# Designing a nanobody against an AraC-type DNA-binding protein

How does a binder grip the end of a helix? Exposed backbone groups there need well-placed hydrogen-bond partners, while nearby charged and nonpolar side chains make competing demands. A site on an AraC-type DNA-binding protein from Actinomycetes poses this problem for a nanobody.

Target sequence, possibly one domain of the protein: MAARPEAVADGADETALDLLRALLTGGAPPLFAAKDYIDRHLGDHELSPARVAAVVGMSARHLGRLFAAEGDTPGRYVLRRRLARARRELADPATRHRTIADIAHRWGFASHAHFTRVFRAEYGHPPTDLR

Starting nanobody: EVQLVESGGGLVQPGGSLRLSCAASGFTFSDYSMSWVRQAPGKGLEWVSYIGELIGSTNYADSVKGRFTISRDNSKNTLYLQMNSLRAEDTASYYCARSLGGRRNFDVWGQGTLVTVSS

Predicted starting complex, target first:
Amino acid sequence: MAARPEAVADGADETALDLLRALLTGGAPPLFAAKDYIDRHLGDHELSPARVAAVVGMSARHLGRLFAAEGDTPGRYVLRRRLARARRELADPATRHRTIADIAHRWGFASHAHFTRVFRAEYGHPPTDLR
Amino acid sequence: EVQLVESGGGLVQPGGSLRLSCAASGFTFSDYSMSWVRQAPGKGLEWVSYIGELIGSTNYADSVKGRFTISRDNSKNTLYLQMNSLRAEDTASYYCARSLGGRRNFDVWGQGTLVTVSS
């Protein structure tokens, strides 16, 4: 992927520069493109920062720096999004027939135990409380 | 040294408001879930509120839902508890606590700040 056309400018012209950058990069700012790809592939167990970086046309190091500018990492972003989607499904009456393990797997968690630990750490209660 | 220091307690009339703060130091604050826990005079510890580290999800004891709001500012290493519509039964020492996972497993505690709700 070629170098970006220019650094983000200050203030008043930011919207116009965003539009121009989107046209030159295929319609999306690079960090937005990475997040969009992640959000569309949360259920893929092979999803990795290296794969995301390759798909959006940059190095893994550069991808990490883009997320770091927001105080985040690609891995933390993936985990946060997976957890939020799994919780939404757990709480939805329409999916009550699905086991907690199946929902965790659907959203890309490799093990039920890891899912439960991350869920409890975030929400303060086990996933079973939503069932 | 890992440290939590609460402030903002005091005497307030029923129906009043207070905002508690908890300054954290000596650890990476953003990596930990946090709680407020209180102890009324002569009573045991009662968990009050929880905030997650990854998304920032919040959870409350039934006795305080709708009146209390937990929040955090990771850039200032500070946890907050906004307490509105205070009642006499809210009188307690309020403690900030660092979670090891869930709302019942805490390894670091503050010294507490006293809230007295009285006419």

Residues are numbered sequentially along each chain, not by an antibody scheme. Every structure, and every verdict on whether a mutation alters binding, is computed rather than measured.

The site comprises a helical stretch of the target from R76 to A84 and another from V118 to Y123, which gives way to a loop at G124. Each trial mutates the parent, meaning the best design so far, and is compared with it.

## 1. G52N

Binder G52, in CDR2, only grazes target A121 and E122. With asparagine here, predicted binding is much weaker, and the starting design remains the parent. The variant cannot be placed reliably on the target, so its contacts are unknown. One possibility is that the loop has no room for this side chain.

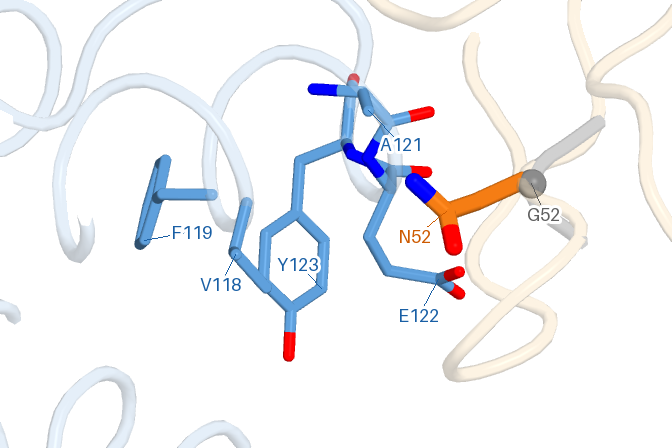
G52N laid onto the parent's pose, with the old residue gray, the new one orange, and target V118, F119, A121, E122 and Y123 blue. Here and below, any dashes link polar atoms that lie close in one sampled model; the description keeps to bonds found in a majority of the models.

## 2. R104D

Binder R104, in CDR3, has no consistent partner on the target. Changing it to aspartate strengthens predicted binding, and R104D is carried forward.

D104 forms a salt bridge with target R120, while neighboring binder R103 now rests against target G124 and hydrogen-bonds to it, backbone to backbone. Reversing the charge probably lets CDR3 settle beside an arginine that it previously repelled.

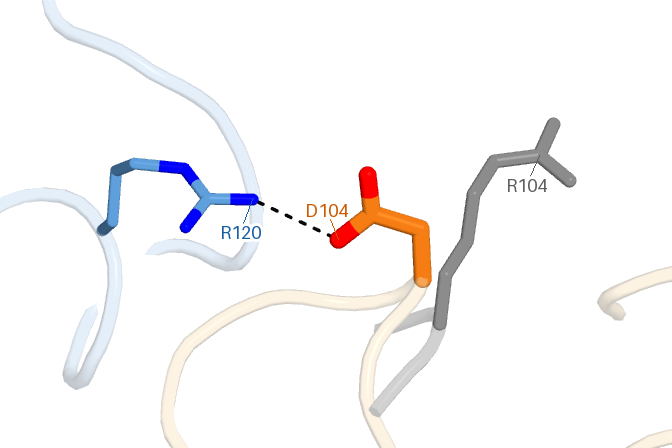
R104D beside target R120.

## 3. E53F

In CDR2, binder E53 makes a salt bridge with target R76 and a backbone hydrogen bond to target E122. Phenylalanine gives stronger predicted binding, so the parent becomes E53F/R104D.

The ring lies against target A121 and E122, and the backbone of F53 bonds to both R76 and E122. Target R76 also finds other partners in the binder: a salt bridge with D31, a hydrogen bond with the backbone of S30, and contact with L54. Giving up the original salt bridge seems affordable because CDR1 takes over that role while the ring adds packing.

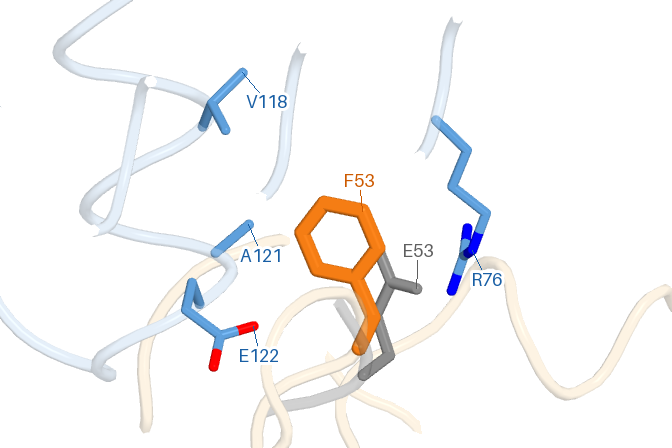
E53F among target R76, V118, A121 and E122.

## 4. Y50I

Binder Y50, in CDR2, hydrogen-bonds to the backbone of target A121 and leans on A121, Y123 and G124. Predicted binding is far weaker with isoleucine, and tyrosine stays.

I50 touches only G124, and binder R103 loses its backbone bond to that residue. A shorter side chain without a hydroxyl apparently can neither cover the helix end nor satisfy its backbone.

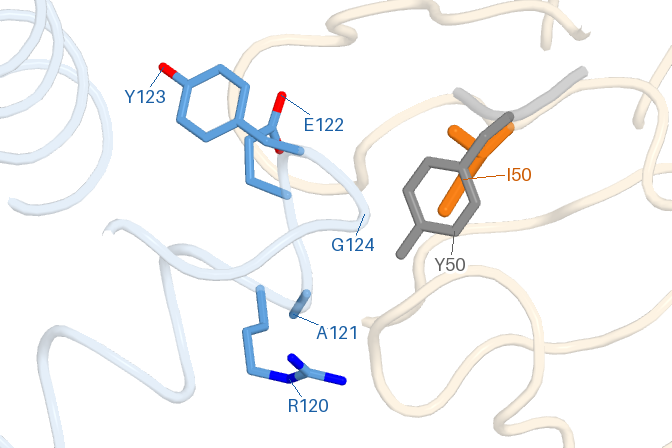
Y50I with target residues R120 through G124.

## 5. G52S

This mutation puts a small polar side chain on binder G52, which lies just within reach of target A121 and E122. The result is much weaker predicted binding, and the parent is kept. No dependable model of the complex emerges. Since serine is so small, the position may require the lack of a side chain or a backbone shape that favors glycine.

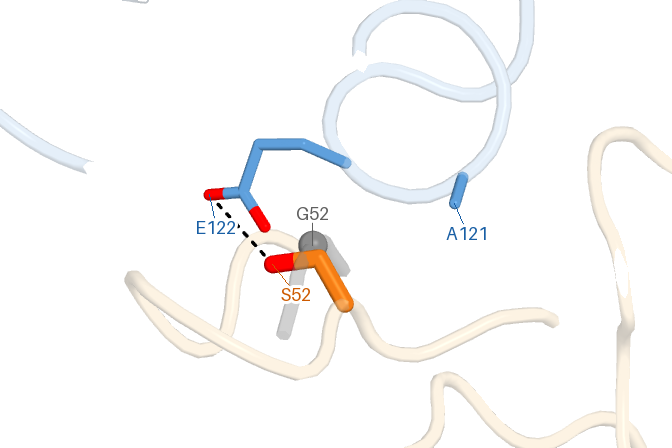
G52S near target A121 and E122.

## 6. G52D

Aspartate brings a negative charge to binder position 52, where glycine brushes target A121 and E122. Predicted binding again weakens sharply, so glycine is retained. The variant's placement is too uncertain to yield contacts. Repulsion from E122 could contribute, but neutral replacements also fare badly, which points to space or loop geometry.

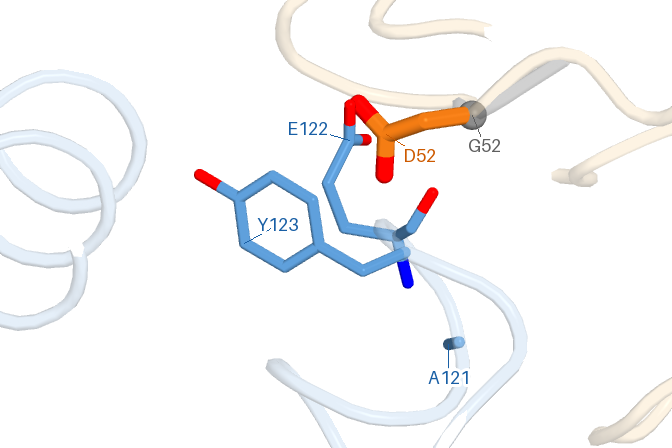
G52D laid onto the parent's pose, with target A121, E122 and Y123.

## 7. F53L

Binder F53 sits against target A121 and E122, with its backbone bonded to R76 and E122. Substituting leucine weakens predicted binding, and the parent stands.

L53 keeps the backbone bonds and the contact with A121 but no longer presses against E122, and binder I55 parts from target L83. Nonpolar character alone seems insufficient: a broad, flat ring probably covers this surface better.

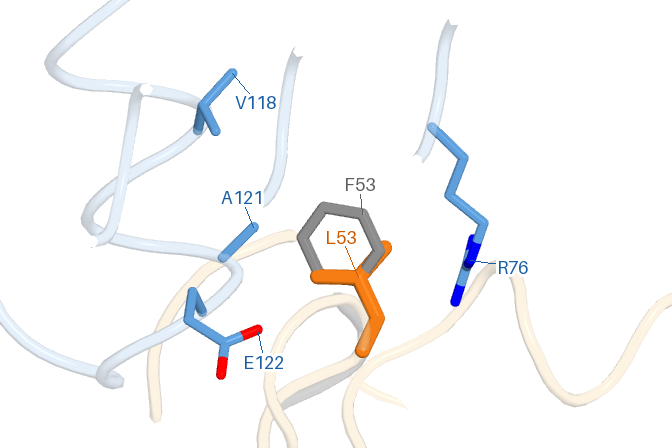
F53L among target R76, V118, A121 and E122.

## 8. F53V

Here valine, short and branched near the backbone, replaces the binder ring that covers target A121 and E122. Binding is predicted to be weaker, so F53 remains.

The backbone bonds of position 53 survive, but its packing is gone. Target R76 loses its links to binder S30 and D31, and binder I55 loses target L83. As with leucine, the changes suggest that the ring both supplies contact and helps position other binder residues.

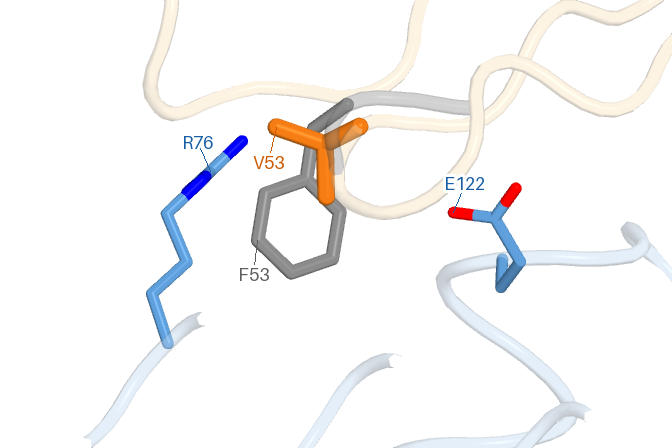
F53V with target R76 and E122, the parent laid onto the variant's pose.

## 9. L54I

Binder L54, in CDR2, nestles against target R76, L79 and R80 and bonds through its backbone to E122. Its isomer isoleucine gives weaker predicted binding and is not adopted.

I54 keeps that bond and touches target L79, R80, L83 and E122, while the backbone of binder G101 gains a bond to target R120. However, I54 no longer touches R76, and binder F53 loses its packing against A121 and E122. The altered branching may fit only at the expense of the neighboring ring.

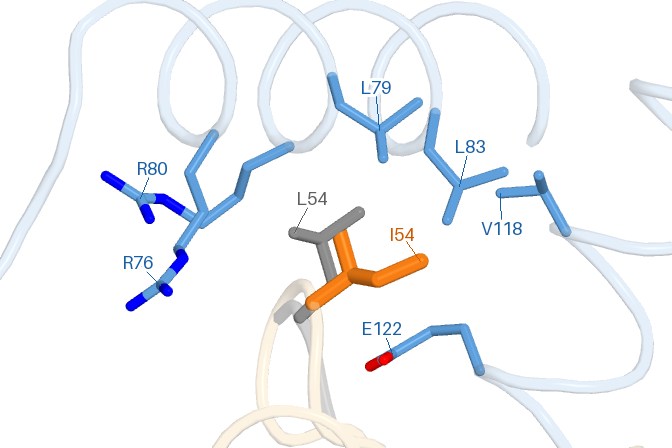
L54I amid target R76, L79, R80, L83, V118 and E122.

## 10. S57E

Binder S57, in CDR2, hydrogen-bonds to target E122 through both backbone and side chain, and lies against E122 and Y123. With glutamate, predicted binding is much weaker, leaving the parent unchanged.

E57 retains only the backbone bond and the contact with Y123. A backbone bond from binder G101 to target R120 appears but does not compensate. The likely cause is that a hydroxyl donating to E122 has been exchanged for a carboxylate that repels it.

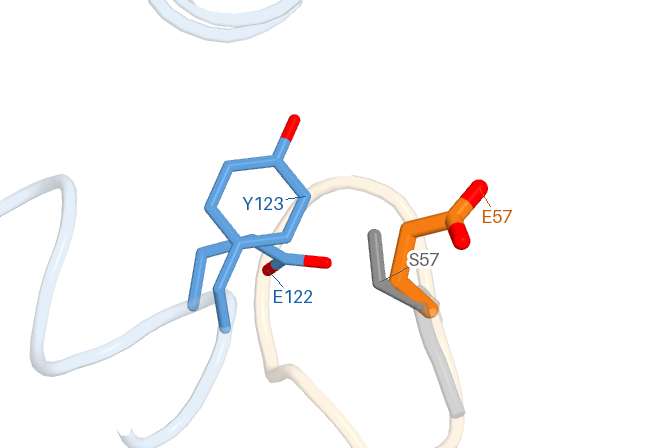
S57E beside target E122 and Y123.

## 11. G102L

In CDR3, binder G102 shares a main-chain hydrogen bond with target R120. Leucine makes predicted binding weaker, and the mutation is dropped.

L102 rests on R120, but both the main-chain bond and the salt bridge from binder D104 disappear. Its bulk seems to displace polar interactions that are worth more than the added contact.

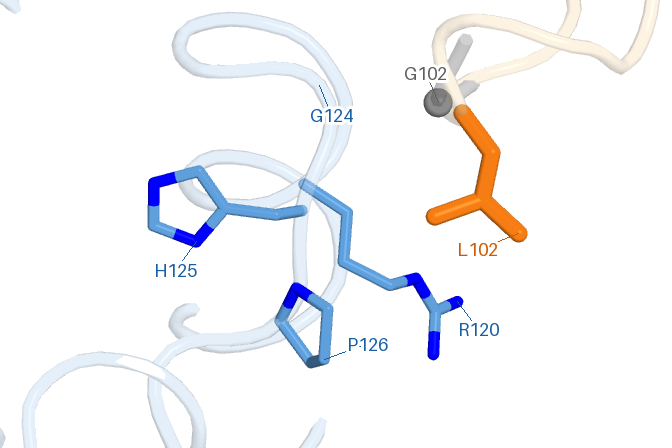
G102L with target R120, G124, H125 and P126.

## 12. G56Y

Binder G56, in CDR2, contributes a backbone hydrogen bond to target E122. The tyrosine variant has weaker predicted binding and does not replace the parent.

Y56 preserves that bond, but its ring finds no steady partner. Binder G101 gains a backbone bond to target R120, while binder S57 stops fitting closely against E122. A large side chain may distort the turn around this glutamate.

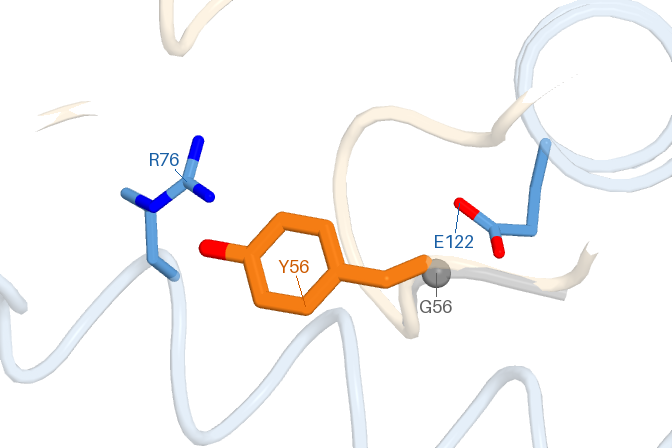
G56Y near target R76 and E122.

## 13. L54F

Phenylalanine enlarges binder L54, whose side chain meets target R76, L79 and R80. Predicted binding becomes far weaker, so leucine is kept.

F54 contacts target R76, L79 and V118, with backbone bonds to R80 and E122. Meanwhile R76 loses its bonds to binder S30, D31 and F53. Accommodating the ring probably disrupts the polar network that arrived with E53F.

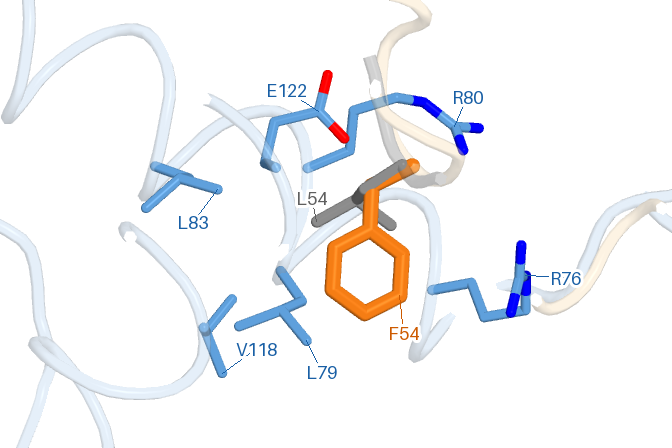
L54F amid target R76, L79, R80, L83, V118 and E122.

## 14. L54Y

Tyrosine brings a ring and a hydroxyl to the place where binder L54 adjoins target R76, L79 and R80. This too greatly weakens predicted binding, and the parent holds.

Y54 keeps the backbone bond to target E122 and lies against L79, L83, V118 and E122. Binder F53 loses its packing against A121 and E122, and binder I55 loses L83. Every replacement tried at position 54 makes new contacts while costing its neighbors theirs, which suggests that leucine's shape suits the loop as a whole.

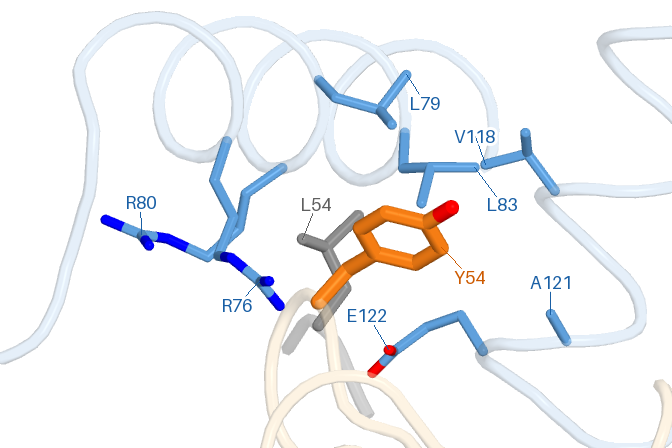
L54Y amid target R76, L79, R80, L83, V118, A121 and E122.

## 15. S33N

Binder S33, in CDR1, hydrogen-bonds to the backbone of target A121. Asparagine leads to much weaker predicted binding, and serine stays.

N33 still makes the bond, yet binder F53 no longer lies against target A121 and E122, and binder R103 loses its backbone bond to target G124. Making the same bond with a longer side chain may push the surrounding loops out of place.

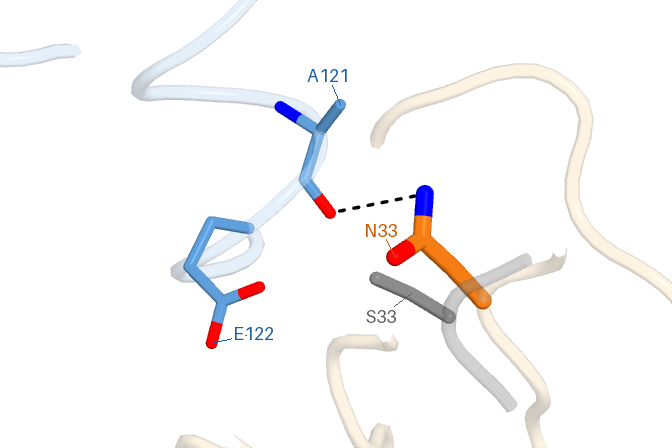
S33N beside target A121 and E122.

## 16. G52N

The mutation from trial 1 is now made in the E53F/R104D parent, where binder G52 still only skims target A121 and E122. Predicted binding is much weaker here as well, and the parent is retained. Again there is no trustworthy placement, so contacts cannot explain the result. The gains elsewhere do not appear to relax the need for glycine.

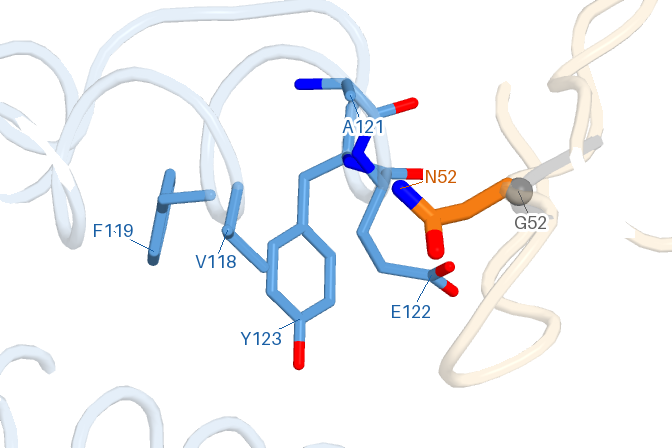
G52N laid onto the parent's pose, with target V118, F119, A121, E122 and Y123.

## 17. G56F

Phenylalanine takes the place of binder G56, the CDR2 glycine whose backbone hydrogen-bonds to target E122. Predicted binding comes out weaker, and the parent keeps its glycine.

F56 still makes the backbone bond, but its ring adds no lasting contact with the target. As with tyrosine, binder G101 picks up a backbone bond to target R120, and binder S57 loses its close fit against E122. Since the pattern is the same with or without a hydroxyl, the likely cause is the bulk of the ring or the loss of glycine's flexibility.

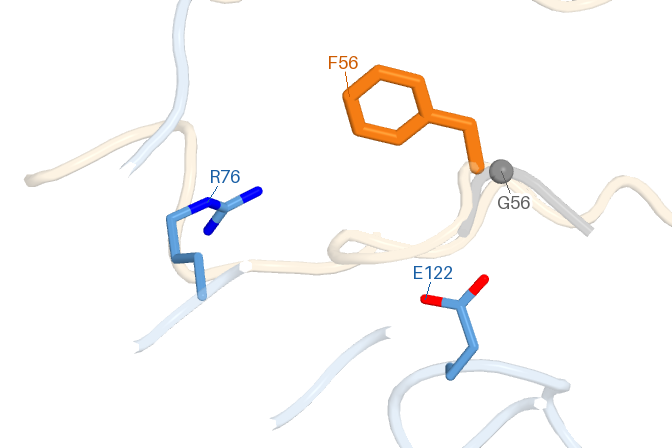
G56F near target R76 and E122.

## The resulting design

The best design overall is E53F/R104D, with much stronger predicted binding than the starting nanobody and a confidently modelled interface.

Its sequence: EVQLVESGGGLVQPGGSLRLSCAASGFTFSDYSMSWVRQAPGKGLEWVSYIGFLIGSTNYADSVKGRFTISRDNSKNTLYLQMNSLRAEDTASYYCARSLGGRDNFDVWGQGTLVTVSS

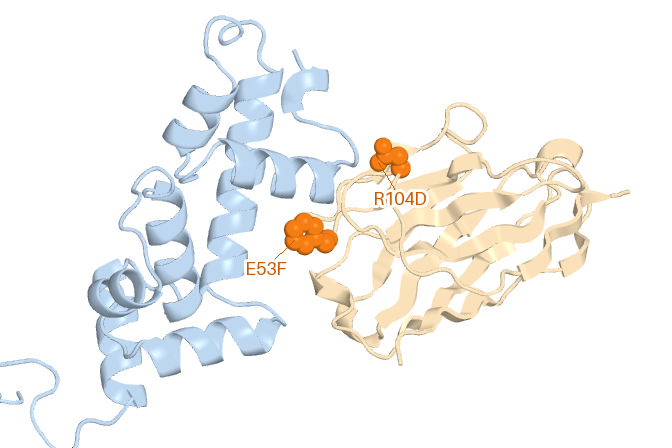
The whole final complex, with the target pale blue, the binder pale orange, and the side chains of binder F53 and D104 as orange spheres.

## What this target wants from a binder

The predictions favor a CDR2 that wraps around target E122, using the backbone of binder residues 53 to 57 and the hydroxyl of S57. Binder S33, Y50 and N59 bond to the target backbone at A121 and Y123, with a small hydroxyl side chain preferred at 33 and tyrosine's reach at 50. For nonpolar contact, the predictions favor an aromatic ring at binder position 53 and leucine at 54, alongside I55.

Acidic residues fit best opposite the target's arginines: binder D31 with R76, and binder D104 with R120. The backbones of binder G102 and R103 further secure CDR3.

The predictions argue against a side chain at binder position 52, bulk at 56 or 102, a ring or altered branching at 54, and a negative charge at 57. Across this site, they favor added contact only when the neighboring residues keep their own hold on the target.